Researcher: The target is a peptidoglycan binding protein from Streptomyces.

Target sequence: MASTALAALAALLVTTPGSAAAAPRFASDGYGSSIAAARNADGRLELFGTDSTGGVWHRRQVSPGAGWTGWEKFDGSLTQVAAQTNADGRVELFGVDRTGGVWHRWQTYAGGGWTGWDKFDGALRP

Starting binder: MSKERFEELMEMIAAFYNSTENEQKKRRALNIGQTYAKVYAAAGEEDEELADIFYEILMGLIES

Predicted structure:
């Protein structure tokens, strides 16, 4: 059972180290600057955000109380995101696409190993 | 002083919230402020980079 979001987002999959200095361009017209945060099991905070095209980005503390990584991009296009840490310490990311579809992905172990996007049944109104 | 920077950015977020008539921009400003406050409380005053991260996010919202 392949994720339809993964197939629909294949055209957005490539970000290279040289493109746009690997940084999001946040925007105002409803798609960008949706921000969420969660704490990893080891205490490092992690931020997730959307850019002006719906691109989904994340960055995290290098260690608790230390500096932050640069932005890294997930595949996909979402208008809003939310995040929470599961009881077992794995961070889970949720989002809504332009059509009201609801998606999630999660760390496969505490601190890393993200799945691809998986879609919940149904849709929220756009 | 990271506390001072936190307070300054929260004031900027609130000012933008109050100045915009765009409902989606208002919701984004609330989201930014709520998330920033949550992360600031968790990260503590010594995280000098945090304010820069959220300032960039806010400027993206304002300038578009």
């Amino acid at each position: 059972m392949a994720s339809t979001a993964l197939a629909a987002l294949a055209a957005l999959l490539v970000t290279t180290p040289g493109s746009a200095a690997a940084a999001p361009r946040f925007a105002s017209d409803g798609y960008g600057s949706s921000i969420a945060a969660a704490r990893n099991a080891d205490g490092r905070l992690e931020l997730f955000g959307t850019d002006s095209t719906g691109g989904v980005w994340h960055r995290r503390q290098v260690s608790p109380g230390a500096g932050w990584t640069g932005w890294e991009k997930f595949d996909g296009s979402l208008t809003q995101v939310a995040a929470q840490t599961n009881a077992d310490g794995r961070v889970e990311l949720f989002g809504v696409d332009r059509t009201g579809g609801v998606w999630h992905r999660w760390q496969t172990y505490a601190g890393g190993g993200w799945t691809g996007w998986d879609k919940f049944d149904g849709a929220l109104r756009p | 002083m990271s506390k001072e920077r936190f307070e300054e950015l929260m004031e900027m977020i609130a000012a933008f919230y109050n100045s915009t008539e765009n409902e989606q921009k208002k919701r984004r400003a609330l989201n930014i402020g709520q998330t920033y406050a949550k992360v600031y409380a968790a990260a503590g005053e010594e995280d000098e980079e945090l304010a820069d991260i959220f300032y960039e996010i806010l400027m993206g919202l304002i300038e578009s």

Modeller: Every structure and binding outcome here is a computed prediction, and nothing has been measured.

Researcher: What does Ser64Asp do at the binder's C-terminus?

Modeller: It makes the design more likely to bind, by the model, and becomes the baseline. Ser64 lies against the target's Ala27 and Ser28 and hydrogen-bonds to Ser28, whereas Asp64 only grazes target Ser52. Binder Ile57 picks up target Trp71, but the contacts offer no clear reason for the gain.

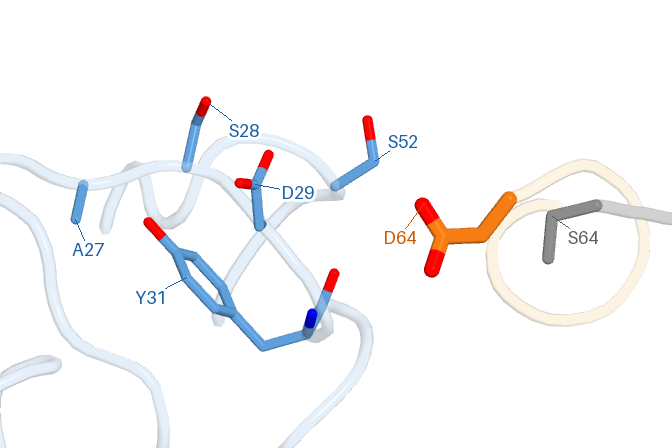
Ser64Asp near target Ala27, Ser28 and Ser52, with the old side chain gray, the new one orange and target residues blue. In every panel, a dashed line is a polar contact in that particular model; the discussion ignores those that don't recur across predictions.

Researcher: And Glu49Phe, in the third helix?

Modeller: That design is inferior by the score. Glu49 forms a salt bridge with target Arg59, rests on target Trp68 and hydrogen-bonds to its backbone. Phe49 trades all this for contact with target Gly67, the binder shifts, and its Ile57 leaves Trp71. The lost charge pairing probably matters.

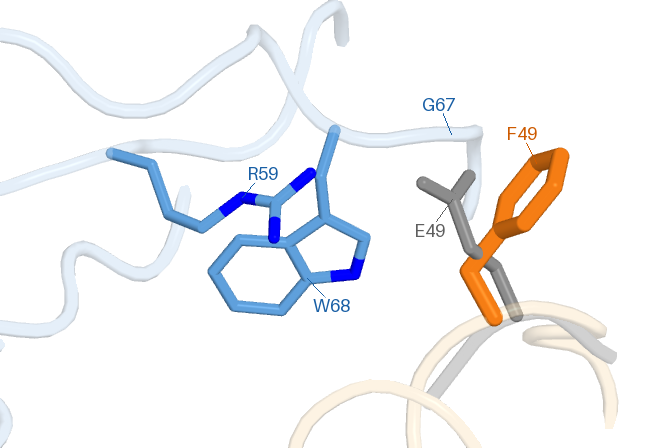
Glu49Phe with target Arg59, Gly67 and Trp68.

Researcher: What about Ile53Ala, a turn further along?

Modeller: By the model, it is far less likely to bind. Ile53 nestles against the target's Arg59 and Trp68, and with alanine the binder cannot be placed reliably. That suggests the branched hydrophobic side chain is an anchor that a methyl group cannot replace.

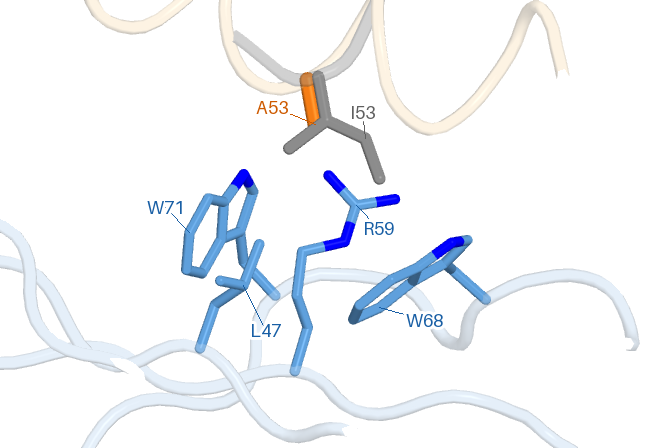
Ile53Ala, laid onto the baseline's pose, with target Leu47, Arg59, Trp68 and Trp71.

Researcher: How does Glu49Met fare?

Modeller: It is inferior by the score. Methionine touches the target's Gly67 and Trp68 but forms neither the salt bridge nor the hydrogen bond, and binder Ile57 again loses target Trp71. As with phenylalanine, nonpolar contact seems a poor substitute for a carboxylate beside target Arg59.

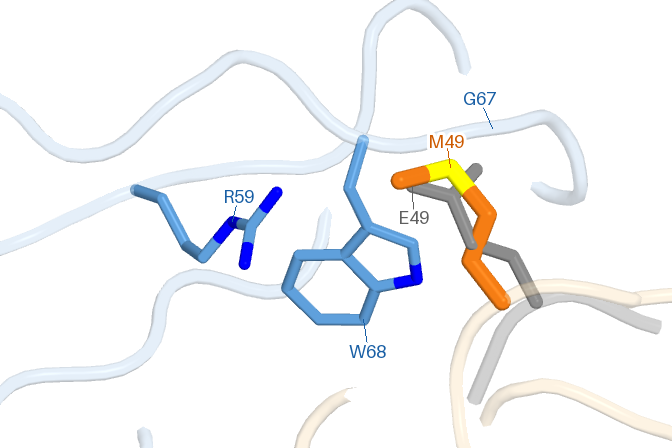
Glu49Met with target Arg59, Gly67 and Trp68.

Researcher: What happens with Arg28Phe, in the second helix?

Modeller: The design is more likely to bind, by the model, and is the new baseline. Arg28 hydrogen-bonds to the backbone of target Gly32 and Thr79 and touches Ser34. The phenyl ring instead spreads across the target's Phe26, Ala27, Ser33, Ser34 and Ile35, probably burying nonpolar surface. As the binder repositions, its Ile57 loses target Trp71, while its Asp47 gains a hydrogen bond to target Gln61 and contact with Trp68.

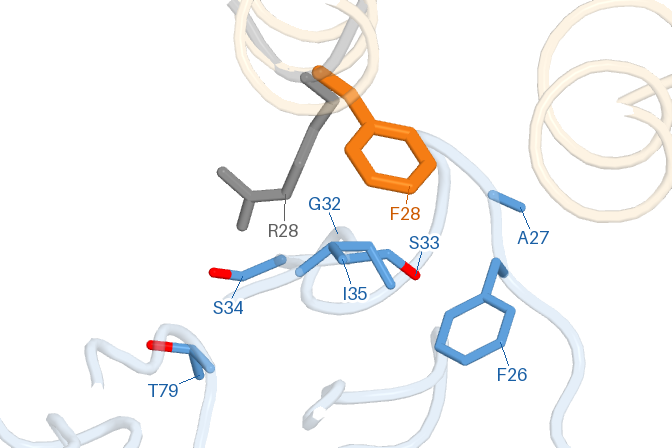
Arg28Phe with target Phe26, Ala27, Gly32, Ser33, Ser34, Ile35 and Thr79.

Researcher: And reversing the charge at the C-terminus, with Asp64Arg?

Modeller: It is about level by the score, so Asp64 stays. In this baseline the aspartate touches target Ala27 and hydrogen-bonds to Ser28, but sits near the negative Asp29. Arginine rests on the target's Ala27 and Arg25, which also puts it beside a like charge. Neither charge seems clearly preferred.

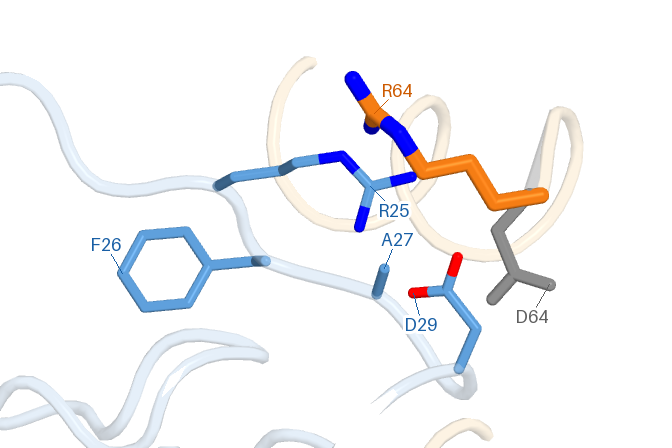
Asp64Arg, with the old binder laid onto the new pose, near target Arg25, Ala27 and Asp29.

Researcher: What does Arg27Met do in the second helix?

Modeller: It leaves the design less likely to bind, by the model. Arg27 only brushes target Gln80, and methionine makes no lasting contact with the target. So small a difference does not explain the drop.

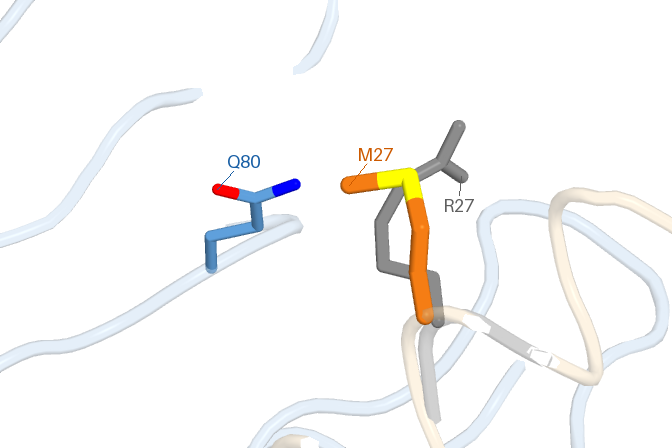
Arg27Met with target Gln80.

Researcher: And Val39Ala, further along that helix?

Modeller: The result is inferior by the score. Val39 sits against the target's Leu47 and Trp68, while alanine hardly reaches even Leu45. Binder Thr35 gains target Ala37 and binder Ile53 gains Leu47, but binder Lys25 loses target Ser28 and binder Phe28 loses Ile35. The smaller side chain probably underfills this hydrophobic patch.

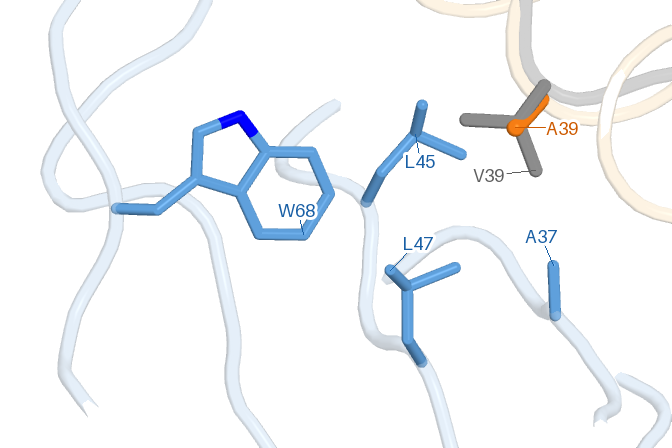
Val39Ala with target Ala37, Leu45, Leu47 and Trp68.

Researcher: How about Phe28Leu?

Modeller: This design is far less likely to bind, by the model. Leucine keeps the target's Ala27 and Ser33 but misses Phe26, Ser34 and Ile35. Being hydrophobic is apparently not enough, and the ring's breadth and flatness may be what spans this surface.

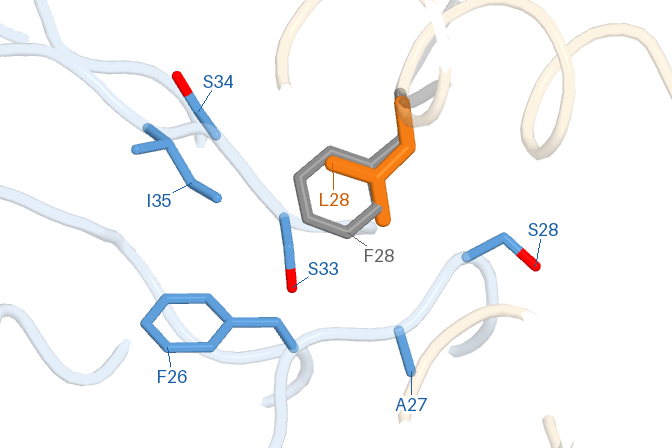
Phe28Leu with target Phe26, Ala27, Ser33, Ser34 and Ile35.

Researcher: What comes of Asn31Asp, a turn away?

Modeller: An inferior design, by the score. Both residues hydrogen-bond to the backbone of target Ile35, and aspartate also leans on that residue, while binder Phe28 loses target Ala27. A charge may be costlier to tuck against the strand than a neutral amide, though the contacts leave that open.

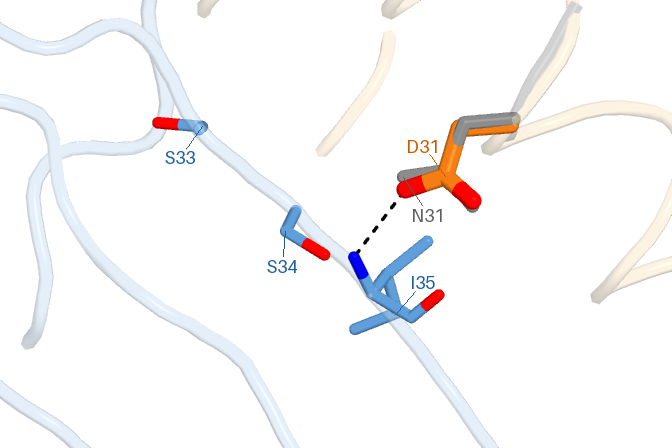
Asn31Asp with target Ser33, Ser34 and Ile35.

Researcher: And Phe28Tyr?

Modeller: By the model, it is less likely to bind. Tyrosine retains the target's Phe26, Ser33 and Ser34 but loses Ala27 and Ile35. The added hydroxyl may keep the ring from settling as phenylalanine does.

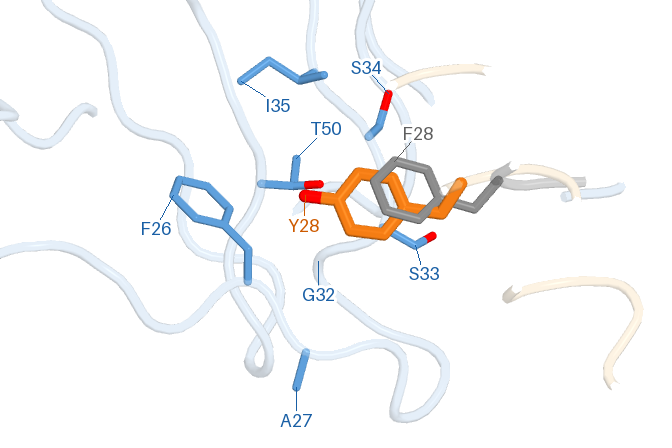
Phe28Tyr with target Phe26, Ala27, Ser33, Ser34 and Ile35.

Researcher: What about Gln24Asp, early in the second helix?

Modeller: It is superior by the score and joins the baseline. Gln24 hydrogen-bonds to the backbone of target Ser28, which the shorter aspartate scarcely meets. Meanwhile binder Arg27 gains a hydrogen bond to the backbone of target Ser33, and binder Ile53 reaches target Leu47. The benefit may therefore be indirect.

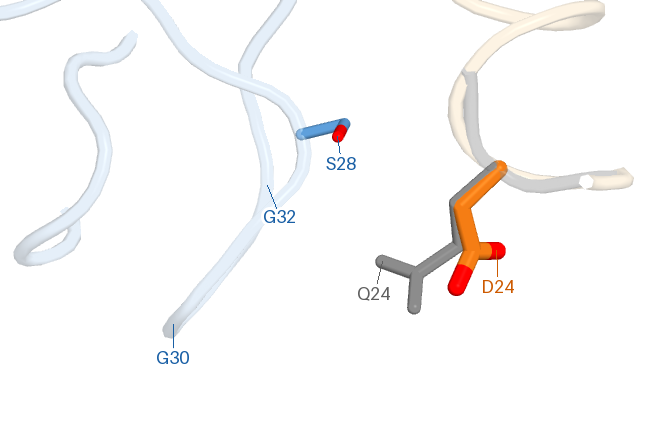
Gln24Asp with target Ser28, Gly30 and Gly32.

Researcher: How does Ala42Gly do, late in the same helix?

Modeller: It is less likely to bind, by the model. The backbone hydrogen bond to target Arg39 survives, but the methyl group's contact with target Leu45 goes, and binder Asp64 loses contact with target Asp29. Glycine probably leaves Leu45 uncovered and may also loosen the helix.

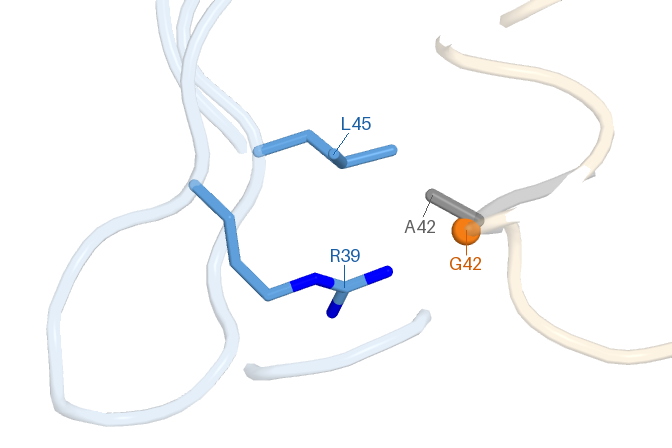
Ala42Gly with target Arg39 and Leu45.

Researcher: And Ala42Leu together with Asp64Ser?

Modeller: The pair is superior by the score, and both enter the baseline. Leu42 lacks alanine's backbone hydrogen bond but lies against the target's Arg39 as well as Leu45. Asp64 has by now acquired a salt bridge with target Arg25, though it remains close to the negative Asp29. Serine gives up both interactions while keeping contact with target Ala27 and hydrogen bonds to Ser28. Binder Leu61 gains target Ser28, and binder Ile53 loses Leu47. Fuller packing or relieved repulsion could be responsible, but neither replacement is isolated, so neither gets the credit.

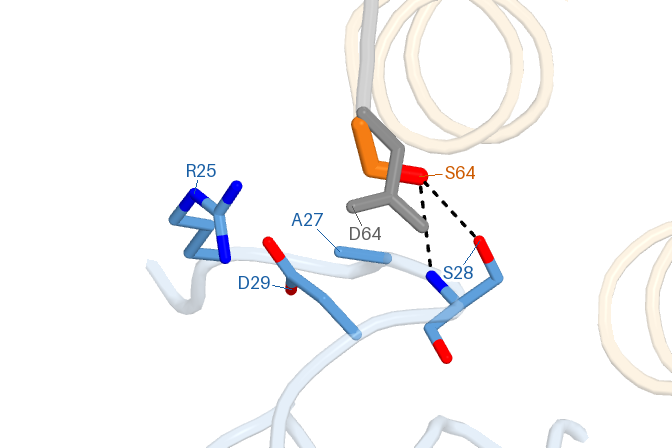
Asp64Ser with target Arg25, Ala27, Ser28 and Asp29.

Researcher: What does Thr35Glu do in the middle of the second helix?

Modeller: The design is about as likely to bind, by the model, so Thr35 stays. Both side chains lie on the target's Ile35 and Ala36, and the hydrogen bond moves from the backbone of Ile35 to that of Ala37. One polar contact with the strand seems to serve as well as the other.

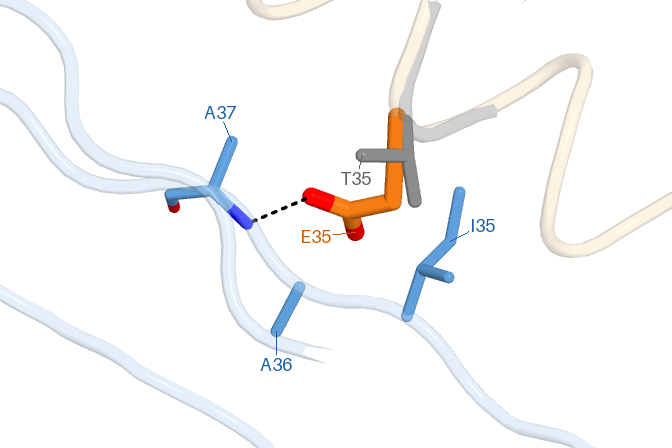
Thr35Glu with target Ile35, Ala36 and Ala37.

Researcher: And Phe28Met?

Modeller: By the score, it is inferior. Methionine touches the target's Ala27, Ser28, Gly32 and Ser33 but leaves Phe26, Ser34 and Ile35. A new backbone hydrogen bond between binder Leu61 and target Phe26 apparently does not compensate. Like leucine and tyrosine, methionine misses target Ile35, which may be part of phenylalanine's advantage.

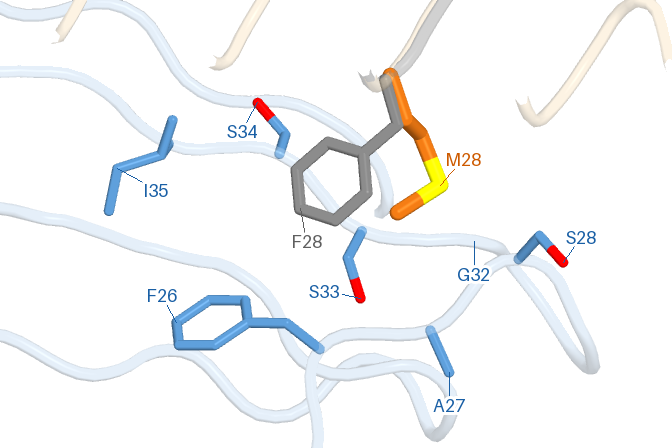
Phe28Met with target Phe26, Ala27, Ser28, Gly32, Ser33, Ser34 and Ile35.

Researcher: Which design is best overall?

Modeller: The one carrying Gln24Asp, Arg28Phe and Ala42Leu, with position 64 back to serine. It is far more likely to bind than the start, by the model, and its interface is predicted with confidence.

Final binder: MSKERFEELMEMIAAFYNSTENEDKKRFALNIGQTYAKVYALAGEEDEELADIFYEILMGLIES

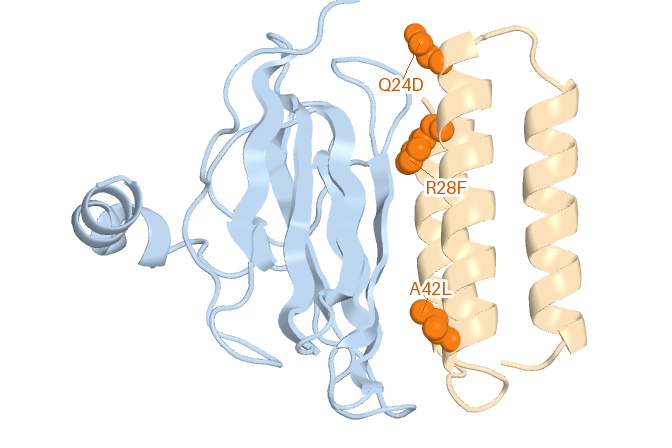
The final complex, with the target pale blue, the binder pale orange and side chains that differ from the start as orange spheres.

Researcher: What does this target want from a binder?

Modeller: The predictions favor hydrophobic side chains of the right shape on the second and third helices. Binder Phe28 covers the target's Phe26, Ala27 and Ser33 to Ile35, and binder Ile53 sits on target Arg59 and Trp68. The binder's Leu50, Phe54 and Ile57, never varied, extend that packing over target Trp68, Leu47, Ile35 and Phe26. Valine is preferred to alanine at binder position 39, and position 42 favors a side chain that reaches target Leu45.

Among the binder's polar residues, the predictions favor Glu49 opposite target Arg59 and a neutral Asn31 against the backbone of target Ile35. Binder Thr35 and Lys38 hydrogen-bond to the same strand, and Asp47 to target Gln61 and Trp68. Asp24 and Arg27 are favored for less clear reasons, while positions 35 and 64 look tolerant. The predictions argue against shrinking positions 39, 42 or especially 53, putting nonpolar residues at 27 or 49, charging position 31, or replacing Phe28, even with a close relative.